# A Nanobody on a Thioesterase II Family Protein, Substitution by Substitution

A phenylalanine on a helix, with an aspartate right beside it, is the most distinctive feature of this site: a greasy, aromatic surface in acidic surroundings. The target is a thioesterase II family protein from Lachnospiraceae, and the binder is a nanobody, a single antibody domain that makes contact mainly through three loops, CDR1, CDR2 and CDR3. All structures and outcomes below are computed; none has been measured.

Target sequence: MIKIIMFPYAGSMGYAYQKMISYFDKSKFTVHMIDLNGRGEHVDYDSYDTWDELISDVYAQVDEIINQNDDGYVLFGHSMGAKIVYDVYIKIKQKQNKSPMYVIFSGCKVHDTKNEYYKLIQKPQKDFEEEYINLGGIPEEVLADIDFKNYVFEIIKEDLRLLSQYKPKSKKITENVIILNGTNDDRSSISDWKHLCSKIFYRIYPGNHFFIFQHPDKVVNDICNIIEN

Starting nanobody sequence: QVQLVESGGGLVQAGGSLRLSCAASESISNFFIMGWFRQAPGPEREFVATIRIGLRFPYYRNSVKGRFTISRDNAKNTVYLQMNNMKPEDTAVYYCAAGQGLLGKKEEDFDYWGQGTQVTVSS

Modelled complex:
């Protein structure tokens, strides 16, 4: 069984990637969803003060998973989740853990400056909400309930606060890398990715920042075909 | 097979309090939502309160806001409904429910139901 370890995007509600998870063949793959403090299995834990504290907690969860048995594993992250994946990968190499078979970056550029996230969360609340909603990741039934929408946006704002502390790094990834992007989302060139990654599989899908929920079957099928080849 | 067992029902005077418990046969972390519905004498079961298990976000029927509190205890696999300042119109059979729905305001959001516990509020 191959372990698929998934890392949440900003504003996930403990149900991150549900539209994708059902498409993984359970006879071949075991999906492990990482929970951040304040959600899921960690709902009762206090929020993080810093990005580094977040990464330390997430690494501890990954370390436990990868040491359960000798099964191979894959790291997957979308958006903020991709930044978590990269920093977790760095810790895996520093601690000399078993290496992942694949590292998957979805909806992510090679470099983001912390100023982009800081600028977003400093906007007036209405402008921040409109810009974030246009990314396409928030279900309509959440938007239709004012109290739930307000709760979800407090989570998003806190996640983006932590992400604003992310520092770009230049450690090269020697393992296989899968890069997934939407056509209507800001993205890095393959040339830019080659500065960081030795072997790249690139797939592009029609859609916005949350193309993974617009084409979850095709995205999962492509991932699985690459891993099983 | 999931089983939900309600307890804590009974007779209370108007203005009094009761606490309902719903014990699940498996970890409540396996559900996205758990909640309470009630059925008075008459045709319809109505929404009372729902909590999203992986979040700290409850929903309440408007007529119980400020009087009822839904909470959870993951270690005991139990969800609670604390009912304060009770009124005769709160008299009903209270049902616990659990499911994988996103919001949990409607019966169809829930997959599993308890057998119910009677709550009677005397004037």
């Amino acid at each position: 069984m191959i372990k698929i370890i998934m890392f949440p995007y900003a504003g996930s509600m403990g149900y991150a990637y549900q539209k994708m998870i059902s498409y993984f063949d359970k006879s071949k793959f075991t999906v492990h969803m990482i929970d951040l403090n304040g959600r899921g299995e960690h709902v009762d834990y206090d929020s993080y003060d810093t990005w580094d504290e977040l990464i330390s907690d997430v690494y501890a969860q990954v370390d436990e998973i990868i040491n359960q048995n000798d099964d191979g594993y894959v790291l997957f992250g979308h958006s903020m989740g991709a930044k978590i994946v990269y920093d977790v990968y760095i810790k895996i190499k520093q601690k000399q853990n078993k290496s992942p078979m694949y590292v998957i970056f979805s909806g992510c550029k090679v470099h983001d400056t912390k100023n982009e996230y800081y600028k977003l969360i400093q906007k007036p609340q209405k402008d921040f909400e409109e810009e974030y909603i246009n990314l396409g990741g928030i279900p309509e039934e959440v938007l239709a309930d004012i109290d739930f929408k307000n709760y979800v946006f407090e989570i998003i704002k806190e996640d983006l606060r932590l992400l604003s502390q992310y520092k770009p790094k230049s450690k090269k990834i020697t393992e296989n890398v899968i890069i997934l992007n939407g056509t209507n989302d800001d993205r890095s060139s393959i040339s830019d990715w080659k500065h960081l990654c030795s072997k790249i599989f690139y797939r592009i899908y029609p859609g916005n920042h949350f193309f993974i929920f617009q084409h979850p079957d095709k995205v999962v099928n492509d991932i699985c075909n690459i891993i099983e080849n | 097979q999931v089983q939900l067992v309600e307890s804590g029902g009974g007779l209370v005077q108007a203005g009094g309090s009761l606490r309902l418990s719903c014990a699940a046969s498996e970890s409540i972390s396996n559900f996205f939502i758990m909640g309470w519905f009630r059925q008075a004498p008459g045709p319809e079961r109505e929404f009372v309160a729902t909590i999203r298990i992986g979040l700290r976000f409850p929903y309440y029927r408007n007529s119980v806001k400020g009087r009822f509190t839904i909470s959870r205890d993951n270690a005991k696999n139990t969800v609670y409904l604390q009912m304060n300042n009770m009124k005769p119109e709160d008299t009903a059979v209270y049902y616990c429910a659990a499911g994988q729905g996103l919001l949990g305001k409607k019966e169809e959001d829930f997959d599993y139901w308890g057998q119910g516990t009677q709550v009677t509020v005397s004037s």

Residues are numbered sequentially along each chain shown, not by an antibody scheme.

The phenylalanine is the target's F148. Near it lie the target's M13, Y15 and Y151, which are also largely nonpolar or aromatic, while D44, E141, D145 and D147 supply negative charge. In the starting model, the binder's CDR2 covers much of this surface: L55 and F57 both rest against F148 and Y151, and the backbone of G54 hydrogen-bonds with the backbone of the target's G40. CDR1 contributes F32, which sits against Y15 and Q18. CDR3 contributes L102, beside P139 and E141, and K105, which forms a salt bridge with D145.

## 1. P58A

The first step replaces a CDR2 proline with alanine, P58A. The substitution is predicted to be advantageous, by a plain margin, and it is carried forward.

Neither P58 nor A58 has a steady contact with the target. The one listed change is a loss, as neighbouring Y59 no longer sits against the target's D145. The contacts therefore do not explain the gain.

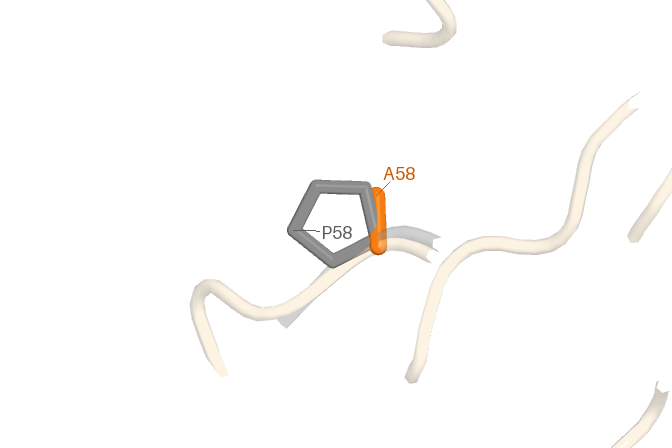
P58A in close-up, with the old side chain in gray and the new one in orange; no target residue, which would be blue, is close enough to be drawn. Here and below, any dashes link polar atoms that lie close in one sampled model; only those that persist from model to model count as bonds in the text.

## 2. G54Y and F57A

This step makes two substitutions in CDR2: G54Y and F57A. Together they are predicted to be severely damaging, so the best design so far remains the one carrying P58A.

Before the change, G54 makes its backbone hydrogen bond with G40, and F57 lies against the target's D147, F148 and Y151. The altered binder has no reliably predicted placement, so there are no new contacts to read. One plausible inference is that alanine is too small to replace the phenylalanine's nonpolar surface, but the large tyrosine at position 54 could be equally to blame. The pair does not separate them.

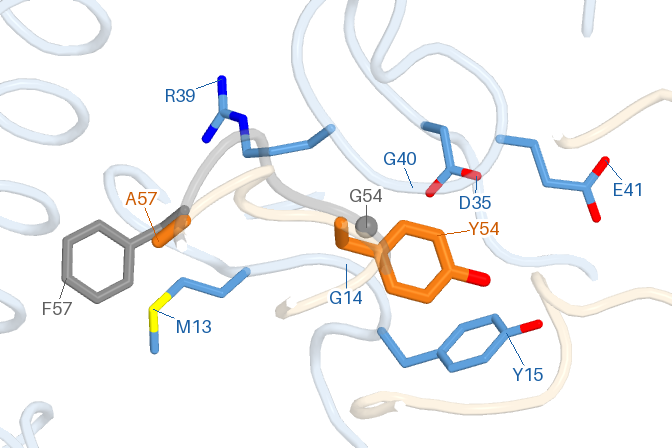
G54Y and F57A laid onto the earlier design's pose, near the target's M13, G14, Y15, D35, R39, G40 and E41.

## 3. F32I and L102K

Here F32I alters CDR1 and L102K alters CDR3. The combination is predicted to be strongly damaging and is not kept.

In the best design so far, F32 packs against Y15 and Q18, while L102 touches P139, E141 and V142 of the target. Once again the variant lacks a trustworthy pose. F32I gives up an aromatic ring and L102K puts a charge where a nonpolar side chain sat near P139 and V142; either could contribute, and this test cannot say which does.

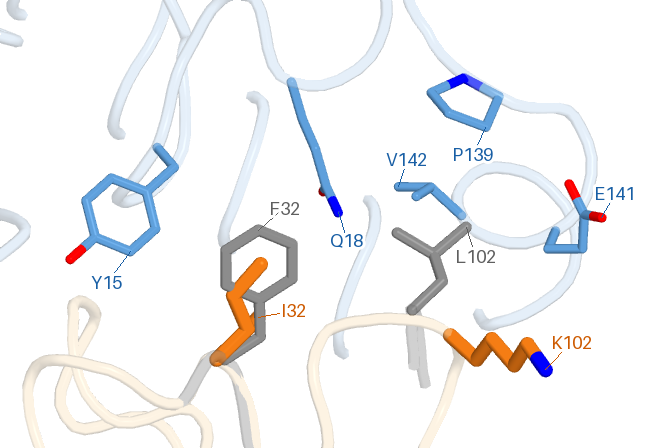
F32I and L102K laid onto the earlier design's pose, near the target's Y15, Q18, P139, E141 and V142.

## 4. K105R

A single CDR3 substitution, K105R, exchanges one basic residue for another. It is predicted to be tolerated, with no clear change, and the best design so far stands.

K105 forms a salt bridge with the target's D145, and R105 forms one too. The likely reason for the neutral result is simple: the positive charge facing the aspartate is preserved.

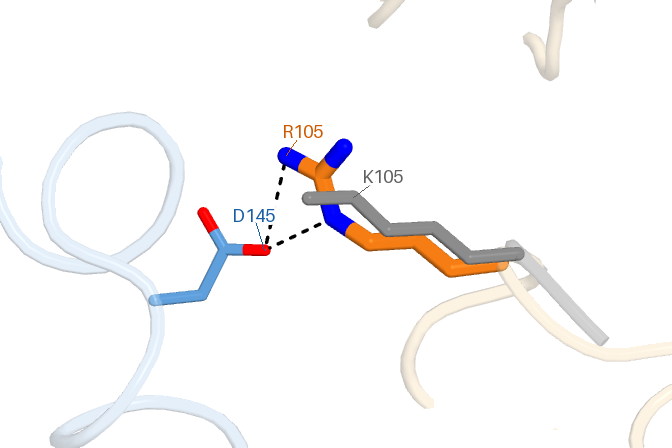
K105R beside the target's D145.

## 5. F32D, R56K and Y59L

Three substitutions come together: F32D in CDR1, with R56K and Y59L in CDR2. As a set they are predicted to be tolerated, leaving the best design so far unchanged.

The contacts shift considerably. F32 leaves Y15 and Q18, and D32 finds no steady partner. The R56 side chain hydrogen-bonds to the backbone of V43; K56 instead packs against V43, while the backbone hydrogen bond from position 56 to Y151 survives. Y59 rests on F148, but L59 has only a marginal contact with D145. L55 also loses F148. In return, the binder's K65 gains a salt bridge with D147 and L103 reaches D145. These gains may offset the losses, though the set cannot show how much each substitution matters.

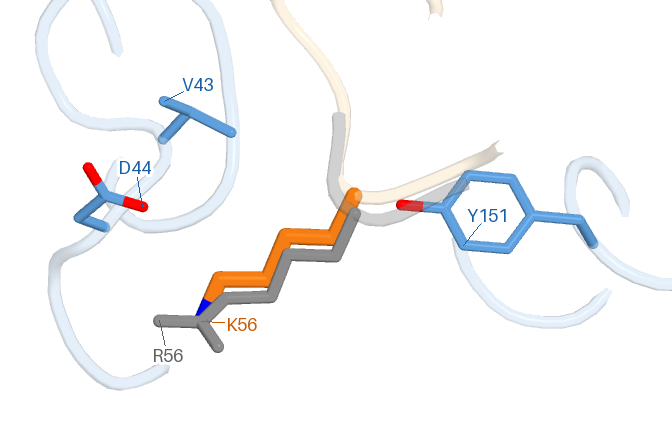
R56K beside the target's V43, D44 and Y151.

## 6. I33L

In CDR1, I33L swaps one nonpolar side chain for another of the same size. The predicted effect is neutral: the substitution is tolerated but not adopted.

Position 33 has no steady target contact before or after. With size and polarity nearly unchanged, and no direct role at the interface, a flat result is unsurprising.

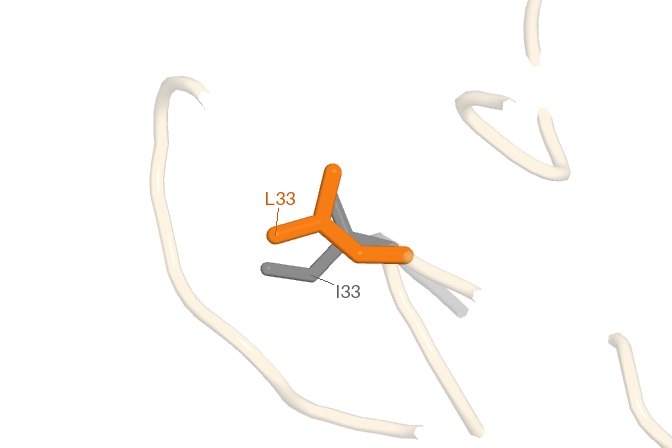
I33L in close-up, with no target residue near enough to be drawn.

## 7. F32Y

F32Y returns to CDR1, this time alone, and adds a hydroxyl group to the aromatic ring. It is predicted to be tolerated, with no clear gain or loss, so F32 stays in the best design so far.

Both versions pack against the target's Y15 and Q18. Keeping the ring probably keeps what matters in this contact, and the added polar group brings no listed new one.

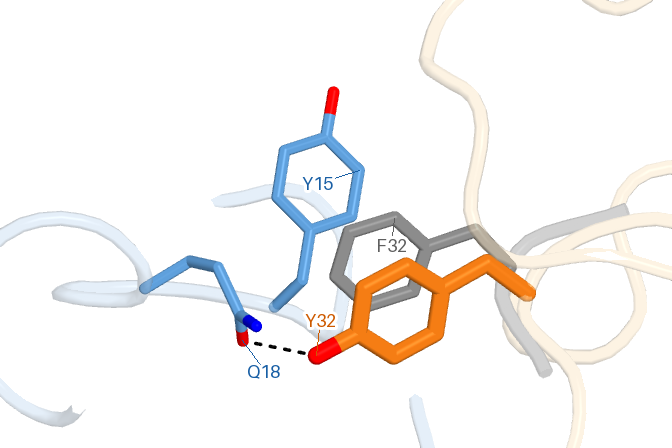
F32Y beside the target's Y15 and Q18.

## 8. R52Y, R56K and G101S

This step combines R52Y and R56K in CDR2 with G101S in CDR3. The trio is predicted to be advantageous, by a plain margin, and all three substitutions are carried forward.

At position 52, arginine and tyrosine both pack against F148. K56 touches V43 and Y151 and retains the backbone hydrogen bond to Y151, but the former side-chain hydrogen bond to V43's backbone is gone. Position 101 has no steady contact either way. Elsewhere, Y59 exchanges F148 for D145, L55 drops R39, and L102 drops V142. An aromatic residue at 52 may suit the aromatic F148 better than a charged one, but the gain belongs to the trio until the parts are separated.

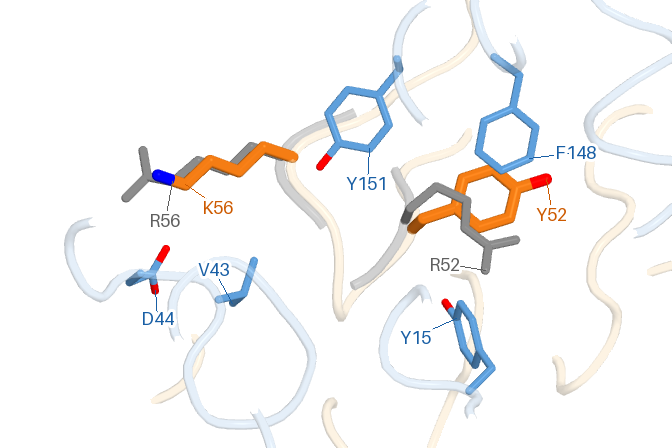
R52Y and R56K near the target's Y15, V43, D44, F148 and Y151.

## 9. L55F and K105R

L55F enlarges a CDR2 side chain, while K105R reappears in CDR3. The pair is predicted to be damaging, plainly though not drastically, and neither substitution is kept.

L55 contacts M13, F148 and Y151. F55 keeps all three and adds Y15 and R39, yet Y59 loses D145. The salt bridge between position 105 and D145 persists. Since K105R alone was neutral in an earlier background, suspicion falls on L55F, whose bulkier ring may fit less comfortably despite touching more residues.

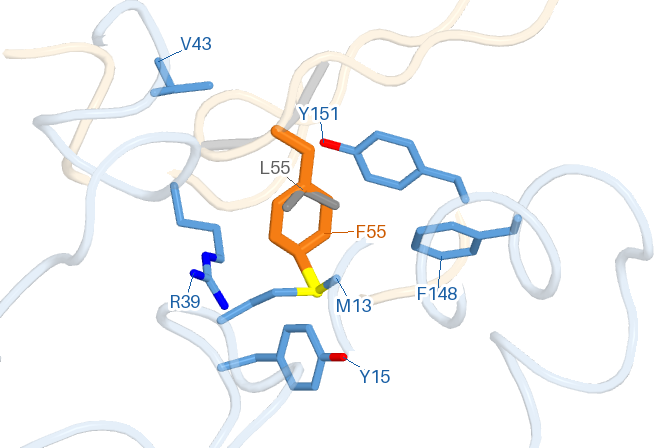
L55F near the target's M13, Y15, R39, V43, F148 and Y151.

## 10. Y52H, Q100N and S101G

Y52H changes CDR2, while Q100N and S101G change CDR3, the last restoring the original glycine. Together they are predicted to be tolerated, and the best design so far keeps Y52, Q100 and S101.

H52 still packs against F148, perhaps because histidine is also aromatic. Positions 100 and 101 lack steady target contacts in both versions. The neutral result also gives no sign that S101 is essential to the advance in Step 8.

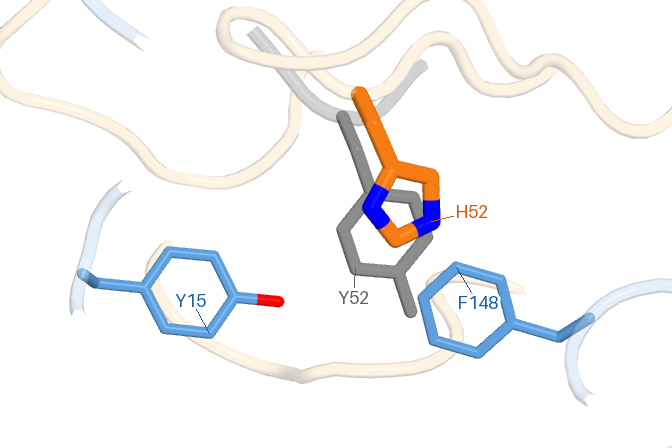
Y52H beside the target's Y15 and F148.

## 11. F32Q, F57Q and L102F

One substitution falls in each loop: F32Q in CDR1, F57Q in CDR2 and L102F in CDR3. The set is predicted to be severely damaging and is set aside.

Beforehand, F32 covers Y15 and Q18; F57 covers D147, F148 and Y151; and L102 meets Y15, P139 and E141. The variant's position on the target cannot be predicted with confidence. Two glutamines replace nonpolar rings with polar side chains, a plausible source of trouble, but L102F may contribute as well.

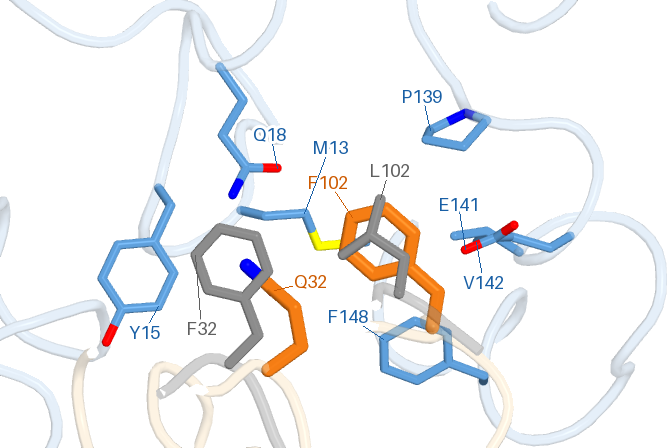
F32Q and L102F near the target's M13, Y15, Q18, P139, E141, V142 and F148.

## 12. Q100N

Q100N, a lone CDR3 substitution, shortens a polar side chain. It is predicted to be tolerated, with no meaningful difference, and is not carried forward.

Neither residue makes a steady contact with the target. Polarity is retained and only length changes, which fits the quiet result.

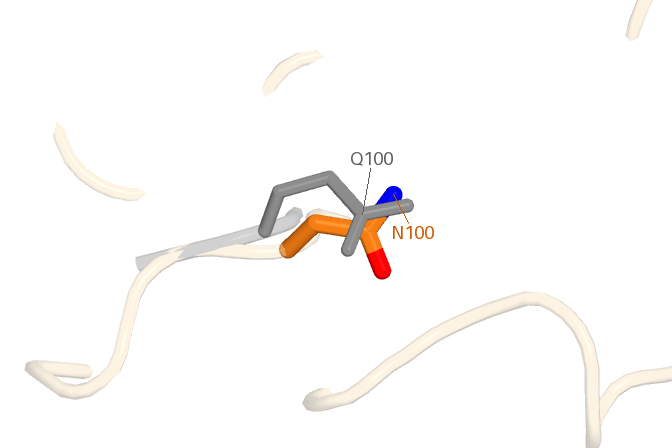
Q100N in close-up, with no target residue near enough to be drawn.

## 13. L55M and L103G

L55M alters CDR2, and L103G removes a side chain from CDR3. The pair is predicted to be advantageous, again by a plain margin, and both substitutions join the best design so far.

M55 keeps L55's contacts with M13, F148 and Y151 and adds Y15. L103 had packed against E141; G103 hardly meets it. F32 also gains G14, while the framework residue R72 loses V43. Methionine's flexible, nonpolar side chain may suit this greasy patch, but the benefit cannot be assigned to either substitution alone.

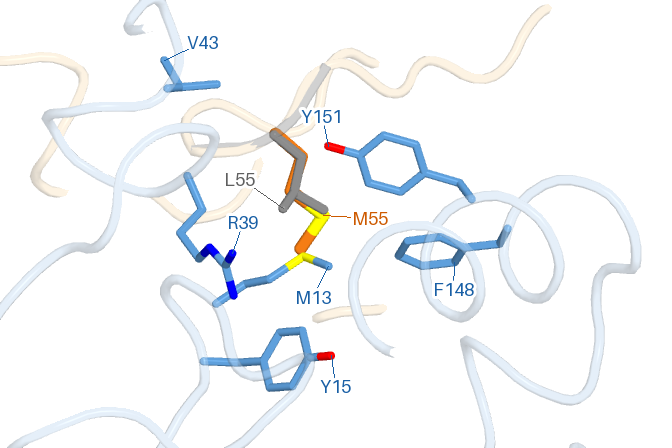
L55M near the target's M13, Y15, R39, V43, F148 and Y151.

## 14. Y52W, I53D and F57I

All three substitutions lie in CDR2: Y52W, I53D and F57I. The combination is predicted to be severely damaging, and the best design so far is unchanged.

The contacts look surprisingly intact. W52 still packs against F148, and I57 still meets D147, F148 and Y151. I53 had only a slight contact with V43, which D53 loses. K56 gains a salt bridge with D44 as R72 gives one up. The listed contacts do not account for so large a drop; an added negative charge near an acidic site is one possible factor.

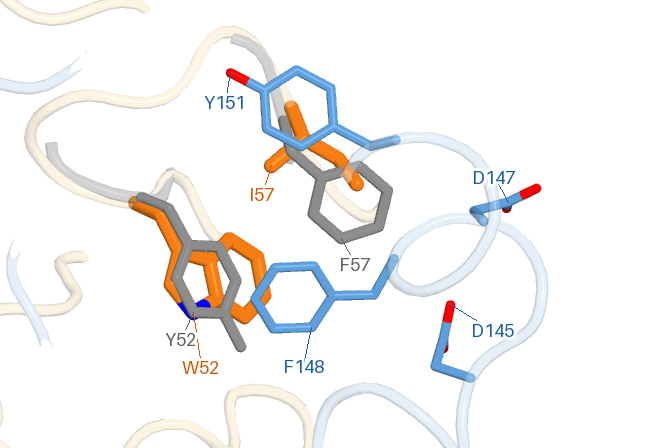
Y52W and F57I near the target's D145, D147, F148 and Y151.

## 15. Y52L and Y59L

Y52L and Y59L each replace a CDR2 tyrosine with leucine. Together they are predicted to be damaging, by a plain margin, and are not adopted.

L52 still packs against F148, but Y59's contacts with D145 and F148 become marginal in L59. L102 loses E141 and F32 loses G14, although K65 gains a salt bridge with D147. Losing two aromatic rings near F148 may explain the decline. Y59L was tolerated within the Step 5 set, so its effect could depend on its companions.

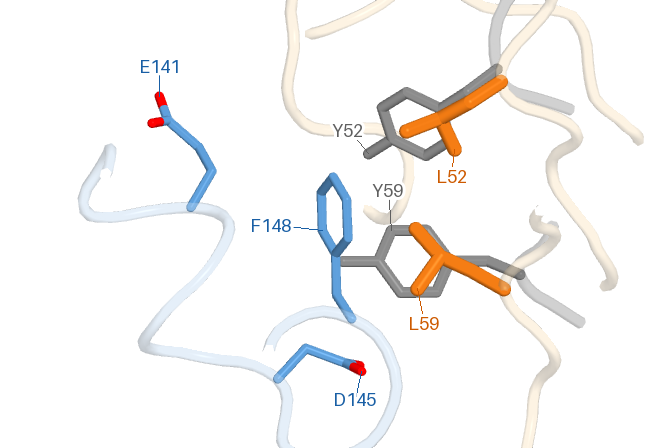
Y52L and Y59L near the target's E141, D145 and F148.

## The final design

The best design overall is the one reached in Step 13. It carries P58A, R52Y, R56K, G101S, L55M and L103G, and is predicted to be far better than the starting nanobody, with a confidently modelled interface.

Final nanobody sequence: QVQLVESGGGLVQAGGSLRLSCAASESISNFFIMGWFRQAPGPEREFVATIYIGMKFAYYRNSVKGRFTISRDNAKNTVYLQMNNMKPEDTAVYYCAAGQSLGGKKEEDFDYWGQGTQVTVSS

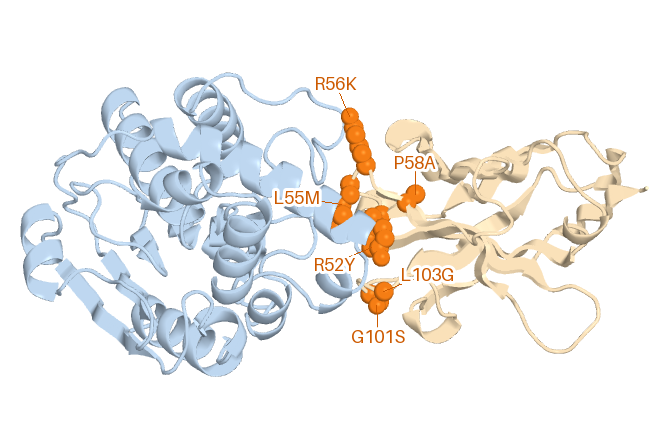
The whole final complex, with the target in pale blue, the binder in pale orange, and the side chains that differ from the start as orange spheres.

## What this target wants from a binder

The predictions favor a largely nonpolar, aromatic CDR2 over F148 and Y151. At position 57, phenylalanine is the safest choice: alanine, glutamine and isoleucine all appear in severely damaging sets, though never alone. At 55, a flexible nonpolar side chain such as methionine looks suitable, while phenylalanine looks too bulky. At 52, tyrosine and histidine both do well; leucine and tryptophan occur only in damaging combinations.

Around this core, a positive charge at 105 suits D145, and lysine or arginine will serve. Lysine is acceptable at 56, where the backbone hydrogen bond to Y151 persists. An aromatic residue at 32 is a sound default, although aspartate was tolerated in one set. Leucine at 102 is best left alone, since lysine and phenylalanine appear only in failed combinations. Glycine at 54 keeps its backbone pairing with G40, but its importance is not isolated.

The predictions caution against polar or undersized replacements at 57, and against adding negative charge at 53, with the blame in each case still shared. They also warn against counting contacts alone: L55F gains neighbours and fares worse, while P58A gains none and fares better.